# Side-chain replacements in a minibinder against a bacterial acetyltransferase

The target is bacterial [ribosomal protein bS18]-alanine N-acetyltransferase.

Target sequence: MTRRDLARVAAIERAAFDRDAWPLQAFKDLLAAFAQAKPARGALWVAEDPGTGDILGYAGVEVSALLGEMDIVNIAVAAEHRRRGVGRLFIDRIVRLCRRRGVPLLWLRVRASNRGARRFYRQMGFRERGRFQGYYLDPDEPAVIMALEM

Starting binder sequence: NKELLLRLLDELMEDIYAELEEEAKKYVPEERGRREMKVIRENLERQREKVRRAIEEGASPEELAKEVKDLLHPGMFGLRRIYYGEKGADRIF

Structure prediction before any mutation:
């Protein structure tokens, strides 16, 4: 992900998350922070259609300083590009980063009601590890906590 | 000795709470921080109860170590929620 991607990424973010969307400045701040950290705290990617130049989606990860475990802090595939294998592409890229860094666990959160996403992540090898009560609002529901073991 | 393990758990929880309150202050105003910490505490207490139950049931050292390691996860997820918002991995396929 580069600064040239940010306007398109912010538009996808607003469409995907509405009121929970990151502002453009949040993406800028993370790009700057990851460029300056030694070692880098995380990574940001876009997936781009080589034929059209469309941004298909984006992902962000961060390492927990305390636990040395990887966390998916943001991930989205644009609605019009879903079910084309883009999600697998991001997970495979993140797993490679985890392995290069010797990170043993990769974490994510999904709404408990989102059975489609939970099924997708299970097929990618994630296991459900518990719930975080009070995580999501509007509607209120727990997050299902999922982990992939390296 | 179960009584010793339960005392050590109480001391560990006090340390975890103090650390989390200190970290939360870096990201949000005090009044919002108290509300976010309430949610984190509720989730931590649920994990504490699992460890307490495992101690009382005589769990093996390996089982206890796993439950104790999991005590750190609610804090991590709660701080991520504070910093990044109510993000999840829902918009994937």
């Amino acid at each position: 992900m580069t600064r040239r991607d940010l306007a398109r990424v912010a538009a996808i973010e607003r469409a995907a998350f509405d009121r929970d969307a990151w502002p453009l400045q949040a993406f800028k701040d993370l790009l700057a922070a990851f460029a300056q950290a030694k070692p880098a705290r995380g990574a940001l990617w876009v997936a781009e259609d080589p034929g059209t130049g469309d941004i298909l989606g984006y992902a962000g990860v961060e390492v927990s300083a305390l636990l040395g475990e990887m966390d998916i802090v943001n991930i989205a595939v644009a609605a019009e590009h879903r079910r084309r294998g883009v999600g697998r592409l991001f997970i495979d890229r993140i797993v490679r980063l985890c392995r290069r860094r010797g990170v043993p666990l990769l974490w994510l959160r999904v709404r408990a009601s989102n059975r489609g996403a939970r099924r997708f992540y299970r097929q990618m090898g994630f296991r459900e590890r518990g719930r975080f009560q009070g995580y999501y609002l509007d509607p209120d529901e727990p997050a299902v906590i999922m982990a992939l073991e390296m | 000795n179960k009584e010793l393990l339960l005392r050590l758990l109480d001391e560990l929880m006090e340390d975890i709470y103090a650390e989390l309150e200190e970290e939360a202050k870096k990201y949000v105003p005090e009044e919002r921080g108290r509300r976010e910490m309430k949610v984190i505490r509720e989730n931590l207490e649920r994990q504490r109860e699992k460890v307490r139950r495992a101690i009382e049931e005589g769990a093996s050292p390996e089982e206890l170590a796993k439950e104790v390691k999991d005590l750190l996860h609610p804090g991590m997820f709660g701080l991520r929620r504070i910093y990044y918002g109510e993000k999840g991995a829902d918009r994937i396929f």

All structures and binding effects described here are computed predictions, not measurements.

## 1. Binder positions 77 and 81

With phenylalanine 77 to tyrosine and arginine 81 to tyrosine, the predicted hold on the target is far looser than that of the starting binder, which serves as the reference. Both positions lie in helix 3, where Phe77 packs against target Trp107, Phe132 and Ile145, and Arg81 hydrogen-bonds to the backbone of target Tyr135. A hydroxyl may suit that nonpolar patch poorly, but the variant has no reliable pose to confirm this.

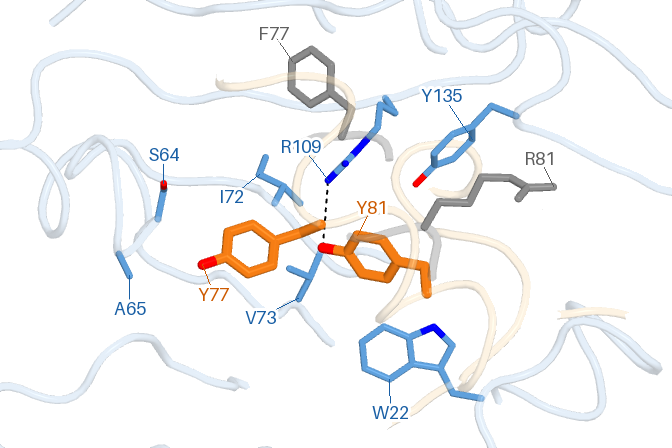
Phenylalanine 77 and arginine 81 to tyrosine near target Trp22, Arg109 and Tyr135, with old side chains gray, new ones orange and target residues blue. Only one of the repeated predictions is pictured each time, with dashes for its possible hydrogen bonds; the text follows the consensus of the predictions, so the two can differ.

## 2. Binder positions 70 and 86

If the binder takes on aspartate 70 to serine and glutamate 86 to alanine, its engagement will likely be severely impaired. Asp70 in helix 3 forms a salt bridge with target Arg129, while Glu86, in the C-terminal loop, hydrogen-bonds to the backbone of target Leu137. Neither new side chain is suited to these roles, and no dependable complex emerges.

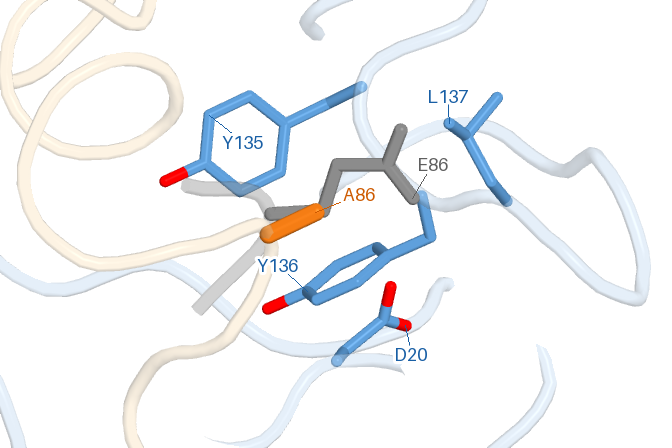
Glutamate 86 to alanine beside target Asp20, Tyr136 and Leu137.

## 3. Binder positions 76 and 89

Engineered into the reference, methionine 76 to asparagine and alanine 89 to aspartate greatly loosen predicted binding. Met76 in helix 3 rests on target Leu67. Ala89 in the loop fits against target Leu108 and Tyr121 and pairs its backbone with target Arg109. The variant cannot be placed with confidence, plausibly because polar groups are costly in these nonpolar contacts.

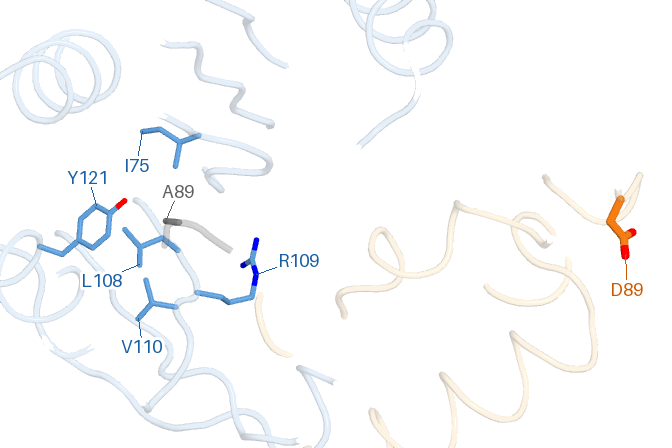
Alanine 89 to aspartate, overlaid on the reference pose, near target Leu108 and Tyr121.

## 4. Binder positions 80 and 91

Arginine 80 to lysine and arginine 91 to lysine render the binder more potent in the prediction. In helix 3, Lys80 keeps the salt bridge to target Glu62 but only packs against target Asp71, which arginine also bridged. In the loop, Lys91 retains the hydrogen bonds to the backbone of target Ala16 and Val77 and avoids arginine's close approach to the like charge of target Arg82. Reduced repulsion may contribute, although the replacements are not tested separately. Both are carried forward in the new reference.

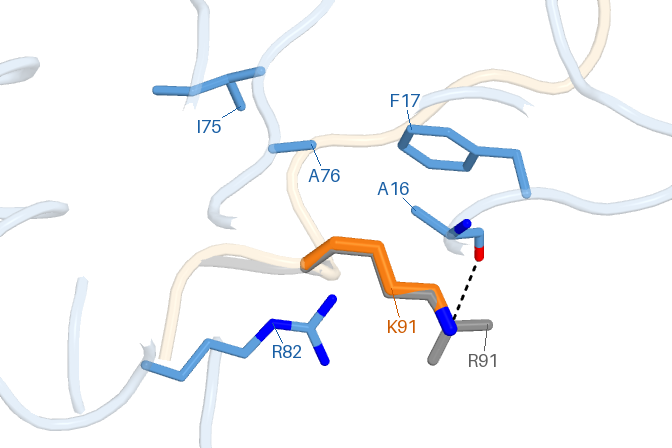
Arginine 91 to lysine among target Ala16, Phe17 and Arg82.

## 5. Binder positions 78 and 80

Once glycine 78 to proline and lysine 80 to glutamate are made, the modelled interaction is badly undermined. Gly78 only grazes target Phe132, but proline could distort helix 3. Glutamate would put a negative charge where Lys80 meets target Glu62 and Asp71. Either could account for the absence of a credible pose.

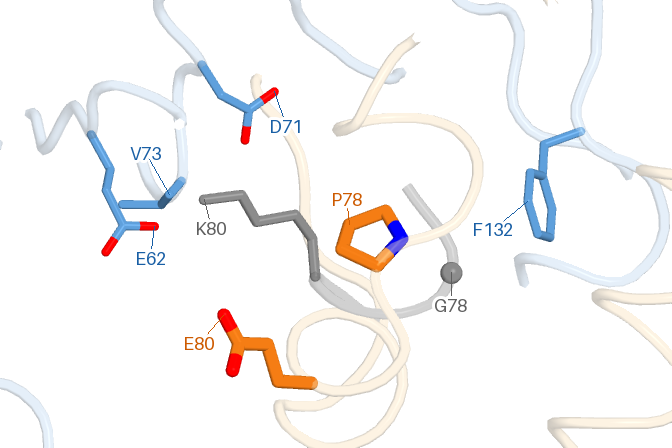
Glycine 78 to proline and lysine 80 to glutamate, overlaid on the reference pose, near target Glu62, Asp71 and Phe132.

## 6. Binder positions 39 and 84

Judged against the reference, valine 39 to serine with tyrosine 84 to phenylalanine gives a far looser predicted hold. In helix 2, Ser39 trades packing on target Phe132 and Gly134 for a hydrogen bond to the Gly134 backbone. Tyr84 in helix 3 packs against target Trp22, Leu30 and Val73 and hydrogen-bonds to target Glu62, whereas Phe84 merely brushes target Trp22 and Tyr135. The pose shifts, suggesting that the hydroxyl may help seat the binder.

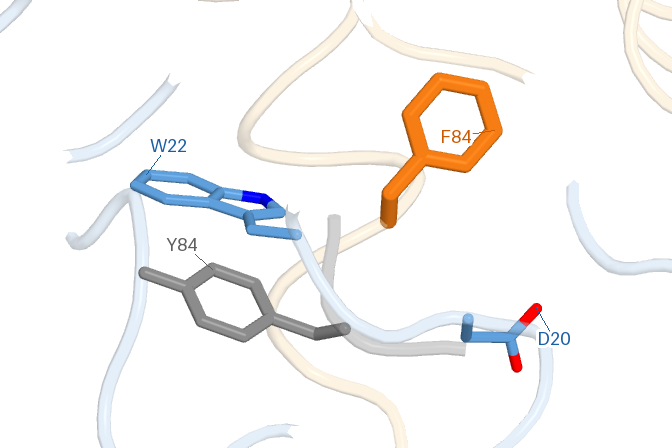
Tyrosine 84 to phenylalanine near target Asp20 and Trp22, with the reference overlaid on the new pose.

## 7. Binder positions 86 and 91

Should the binder adopt glutamate 86 to proline and lysine 91 to arginine, its engagement will likely be greatly impaired. No reliable pose results. Proline cannot make the side-chain hydrogen bond to target Leu137, and arginine may renew the repulsion from target Arg82. Since the starting binder accommodates Arg91, proline is the likelier cause.

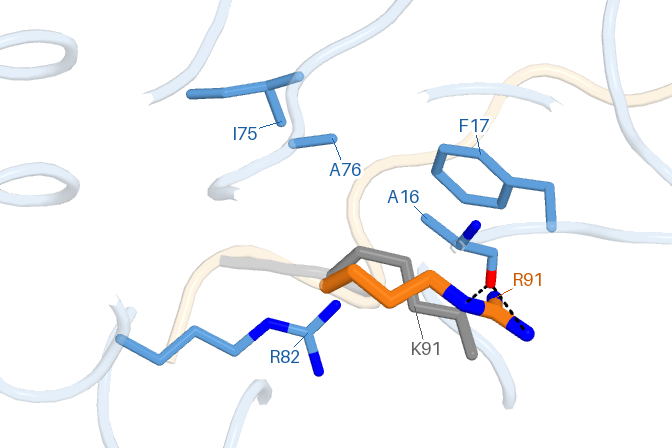
Lysine 91 to arginine near target Ala16, Phe17 and Arg82.

## 8. Binder positions 80 and 90

Introduced together, lysine 80 to asparagine and aspartate 90 to serine loosen predicted binding. Asn80 hydrogen-bonds to target Asp71 but forfeits the salt bridge to target Glu62. Asp90 in the loop hydrogen-bonds to target Arg111 and Asn114, whereas Ser90, in a shifted pose, only skims target Val73 and Tyr136. Both original charged residues may help position the binder.

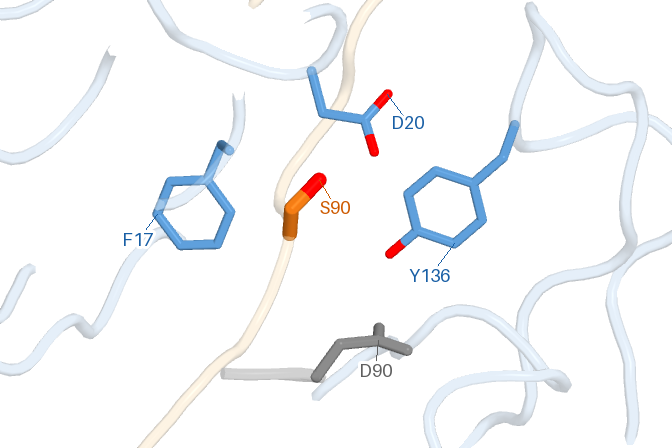
Aspartate 90 to serine near target Phe17, Asp20 and Tyr136, with the reference overlaid on the new pose.

## 9. Binder positions 70 and 77

Aspartate 70 to glutamate and phenylalanine 77 to serine leave the binder less potent in the model. Glu70 preserves the salt bridge to target Arg129. Ser77 still touches target Phe132 but loses target Trp107, Arg109 and Ile145, and binder Met76 loses its packing too. An underfilled hydrophobic patch is the probable explanation.

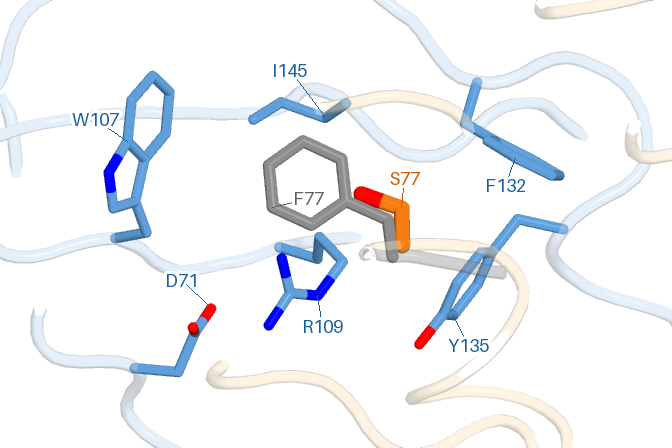
Phenylalanine 77 to serine near target Trp107, Phe132 and Ile145.

## 10. Binder positions 69 and 81

After lysine 69 to tyrosine and arginine 81 to leucine, the computed interaction is strengthened. In the reference, Lys69 of helix 3 hardly reaches target Glu69; tyrosine hydrogen-bonds to it and packs on target Leu67. Leu81 gives up the hydrogen bond to target Tyr135 but still packs against it. Binder Arg35 and His73 also gain packing, on target Leu137 and Leu67 respectively. Better coverage of nonpolar surface may underlie the joint gain, and this design becomes the reference.

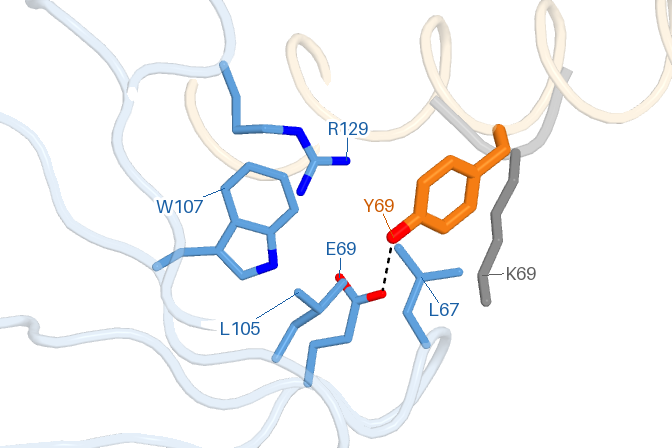
Lysine 69 to tyrosine beside target Leu67 and Glu69.

## 11. Binder positions 86 and 93

The variant carrying glutamate 86 to proline and phenylalanine 93 to leucine has a far looser predicted hold than the reference. Pro86 removes the like charge near target Asp20 but loses the hydrogen bond to target Leu137. The terminal Leu93 keeps target Gly116 and Phe120 but not Ala117. Binder Phe77 also parts from target Trp107, so the disturbance appears to extend into helix 3.

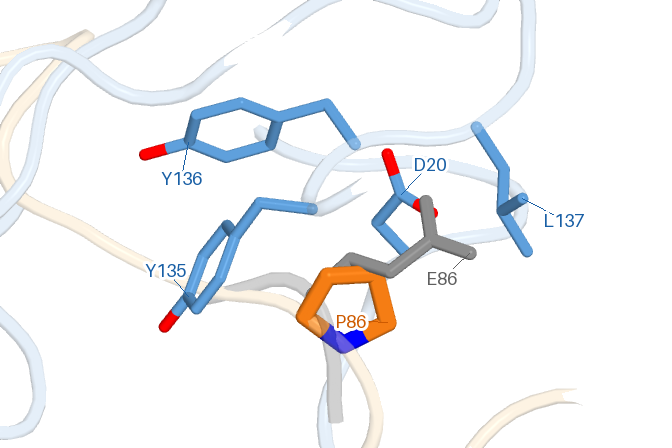
Glutamate 86 to proline near target Asp20, Tyr136 and Leu137.

## 12. Binder positions 86 and 91

If glutamate 86 to proline is combined with lysine 91 to asparagine, engagement will likely be heavily impaired. Beyond the loss of Glu86, asparagine may be too short to lie along target Phe17 and Ala76 as lysine does. With no trustworthy pose, this remains conjecture.

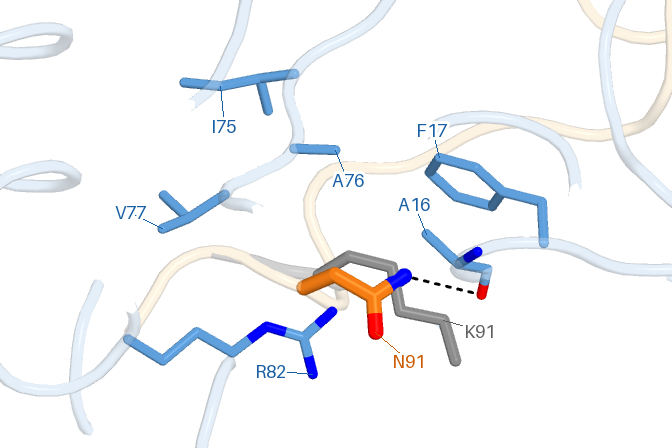
Lysine 91 to asparagine near target Ala16, Phe17 and Ala76.

## 13. Binder positions 87 and 91

Built into the reference, lysine 87 to tyrosine and lysine 91 to leucine sharply loosen predicted binding. Lys87 in the loop forms a salt bridge with target Glu13 and a hydrogen bond to the backbone of target Asp20; Tyr87 loses both and packs toward target Val73 and Arg109. Leu91 cannot hydrogen-bond to target Ala16 as lysine does. Binder Ala89 also loses its backbone pairing with target Arg109, suggesting that the lysines help hold the loop in place.

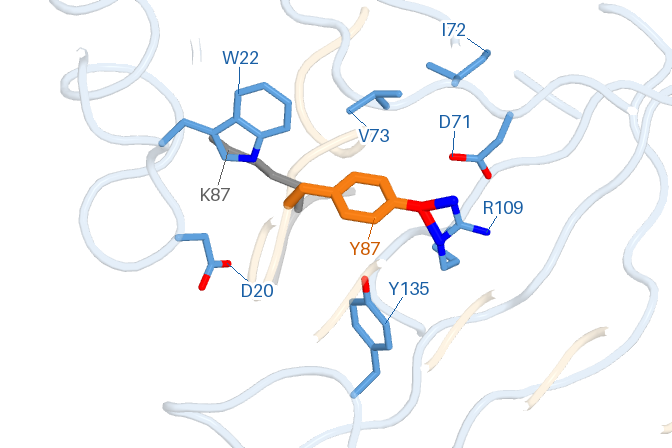
Lysine 87 to tyrosine among target Trp22, Val73, Arg109 and Tyr135.

## 14. Binder positions 72 and 77

Leucine 72 to tyrosine and phenylalanine 77 to tryptophan make the binder less potent in the prediction. Both larger side chains in helix 3 keep their partners: target Leu66 and Leu67 for Tyr72, and target Trp107, Phe132 and Ile145 for Trp77. Binder Tyr69 and His73 lose some packing, perhaps through crowding, but the contacts explain little of the decline.

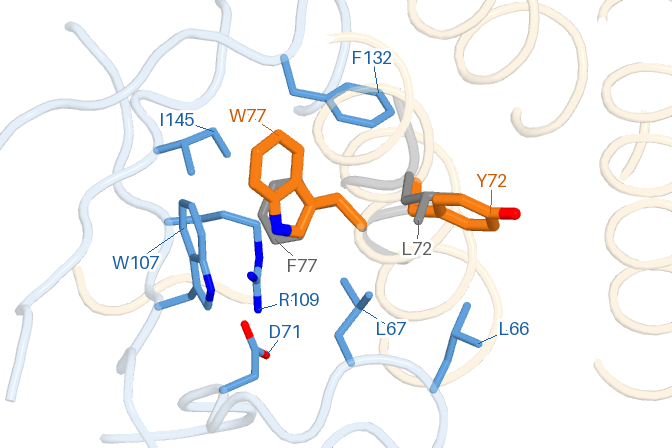
Leucine 72 to tyrosine and phenylalanine 77 to tryptophan near target Leu66, Leu67, Trp107 and Phe132.

## 15. Binder positions 77 and 93

Once phenylalanine 77 to leucine and phenylalanine 93 to threonine are made, the modelled interaction is undermined. Leu77 loses target Trp107 while gaining Arg109, and Thr93 retains only target Phe120. Binder His73 also loses its hydrogen bond to target Glu69. The smaller side chains probably fill these sites less well than aromatic rings.

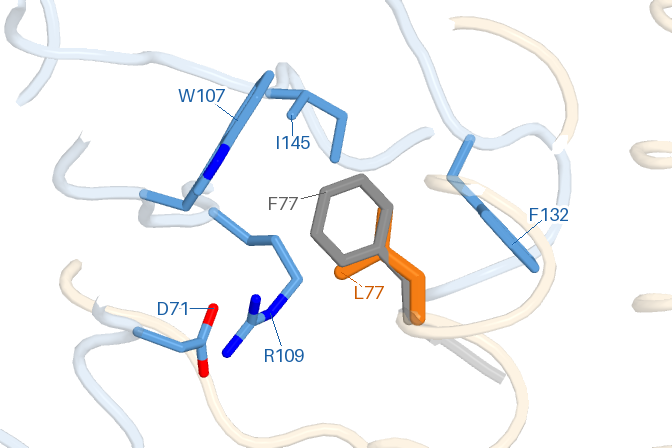
Phenylalanine 77 to leucine near target Trp107, Arg109 and Phe132.

## What the predictions favor

Design 10 is the best overall, carrying Tyr69, Lys80, Leu81 and Lys91. Its interface is modelled confidently, and its predicted binding is far better than that of the starting binder.

Final binder sequence: NKELLLRLLDELMEDIYAELEEEAKKYVPEERGRREMKVIRENLERQREKVRRAIEEGASPEELAKEVYDLLHPGMFGLKLIYYGEKGADKIF

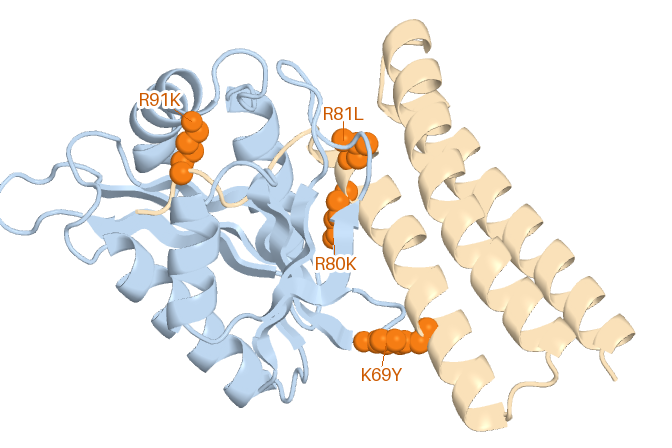
The final complex, with the target pale blue, the binder pale orange and the side chains that differ from the start as orange spheres.

Helix 3 and the C-terminal loop carry most of the interface, supported by helix 2. Because every replacement is tested in a pair, individual preferences are inferences.

In helix 3, the predictions favor phenylalanine at 77 for the target's hydrophobic patch, lysine at 80 for its acidic Glu62 and Asp71, and leucine at 81 against its Tyr135. Tyrosines at 69 and 84 combine packing with hydrogen bonds to target glutamates.

In the loop, they favor hydrogen-bonding acids at 86 and 90, lysines at 87 and 91, a small residue at 89, and hydrophobic Ile92 and Phe93 against target Phe120. They disfavor removing these polar anchors, introducing proline at 78 or 86, placing an acid at 80 or 89, and making the side chain at 77 larger, smaller or more polar.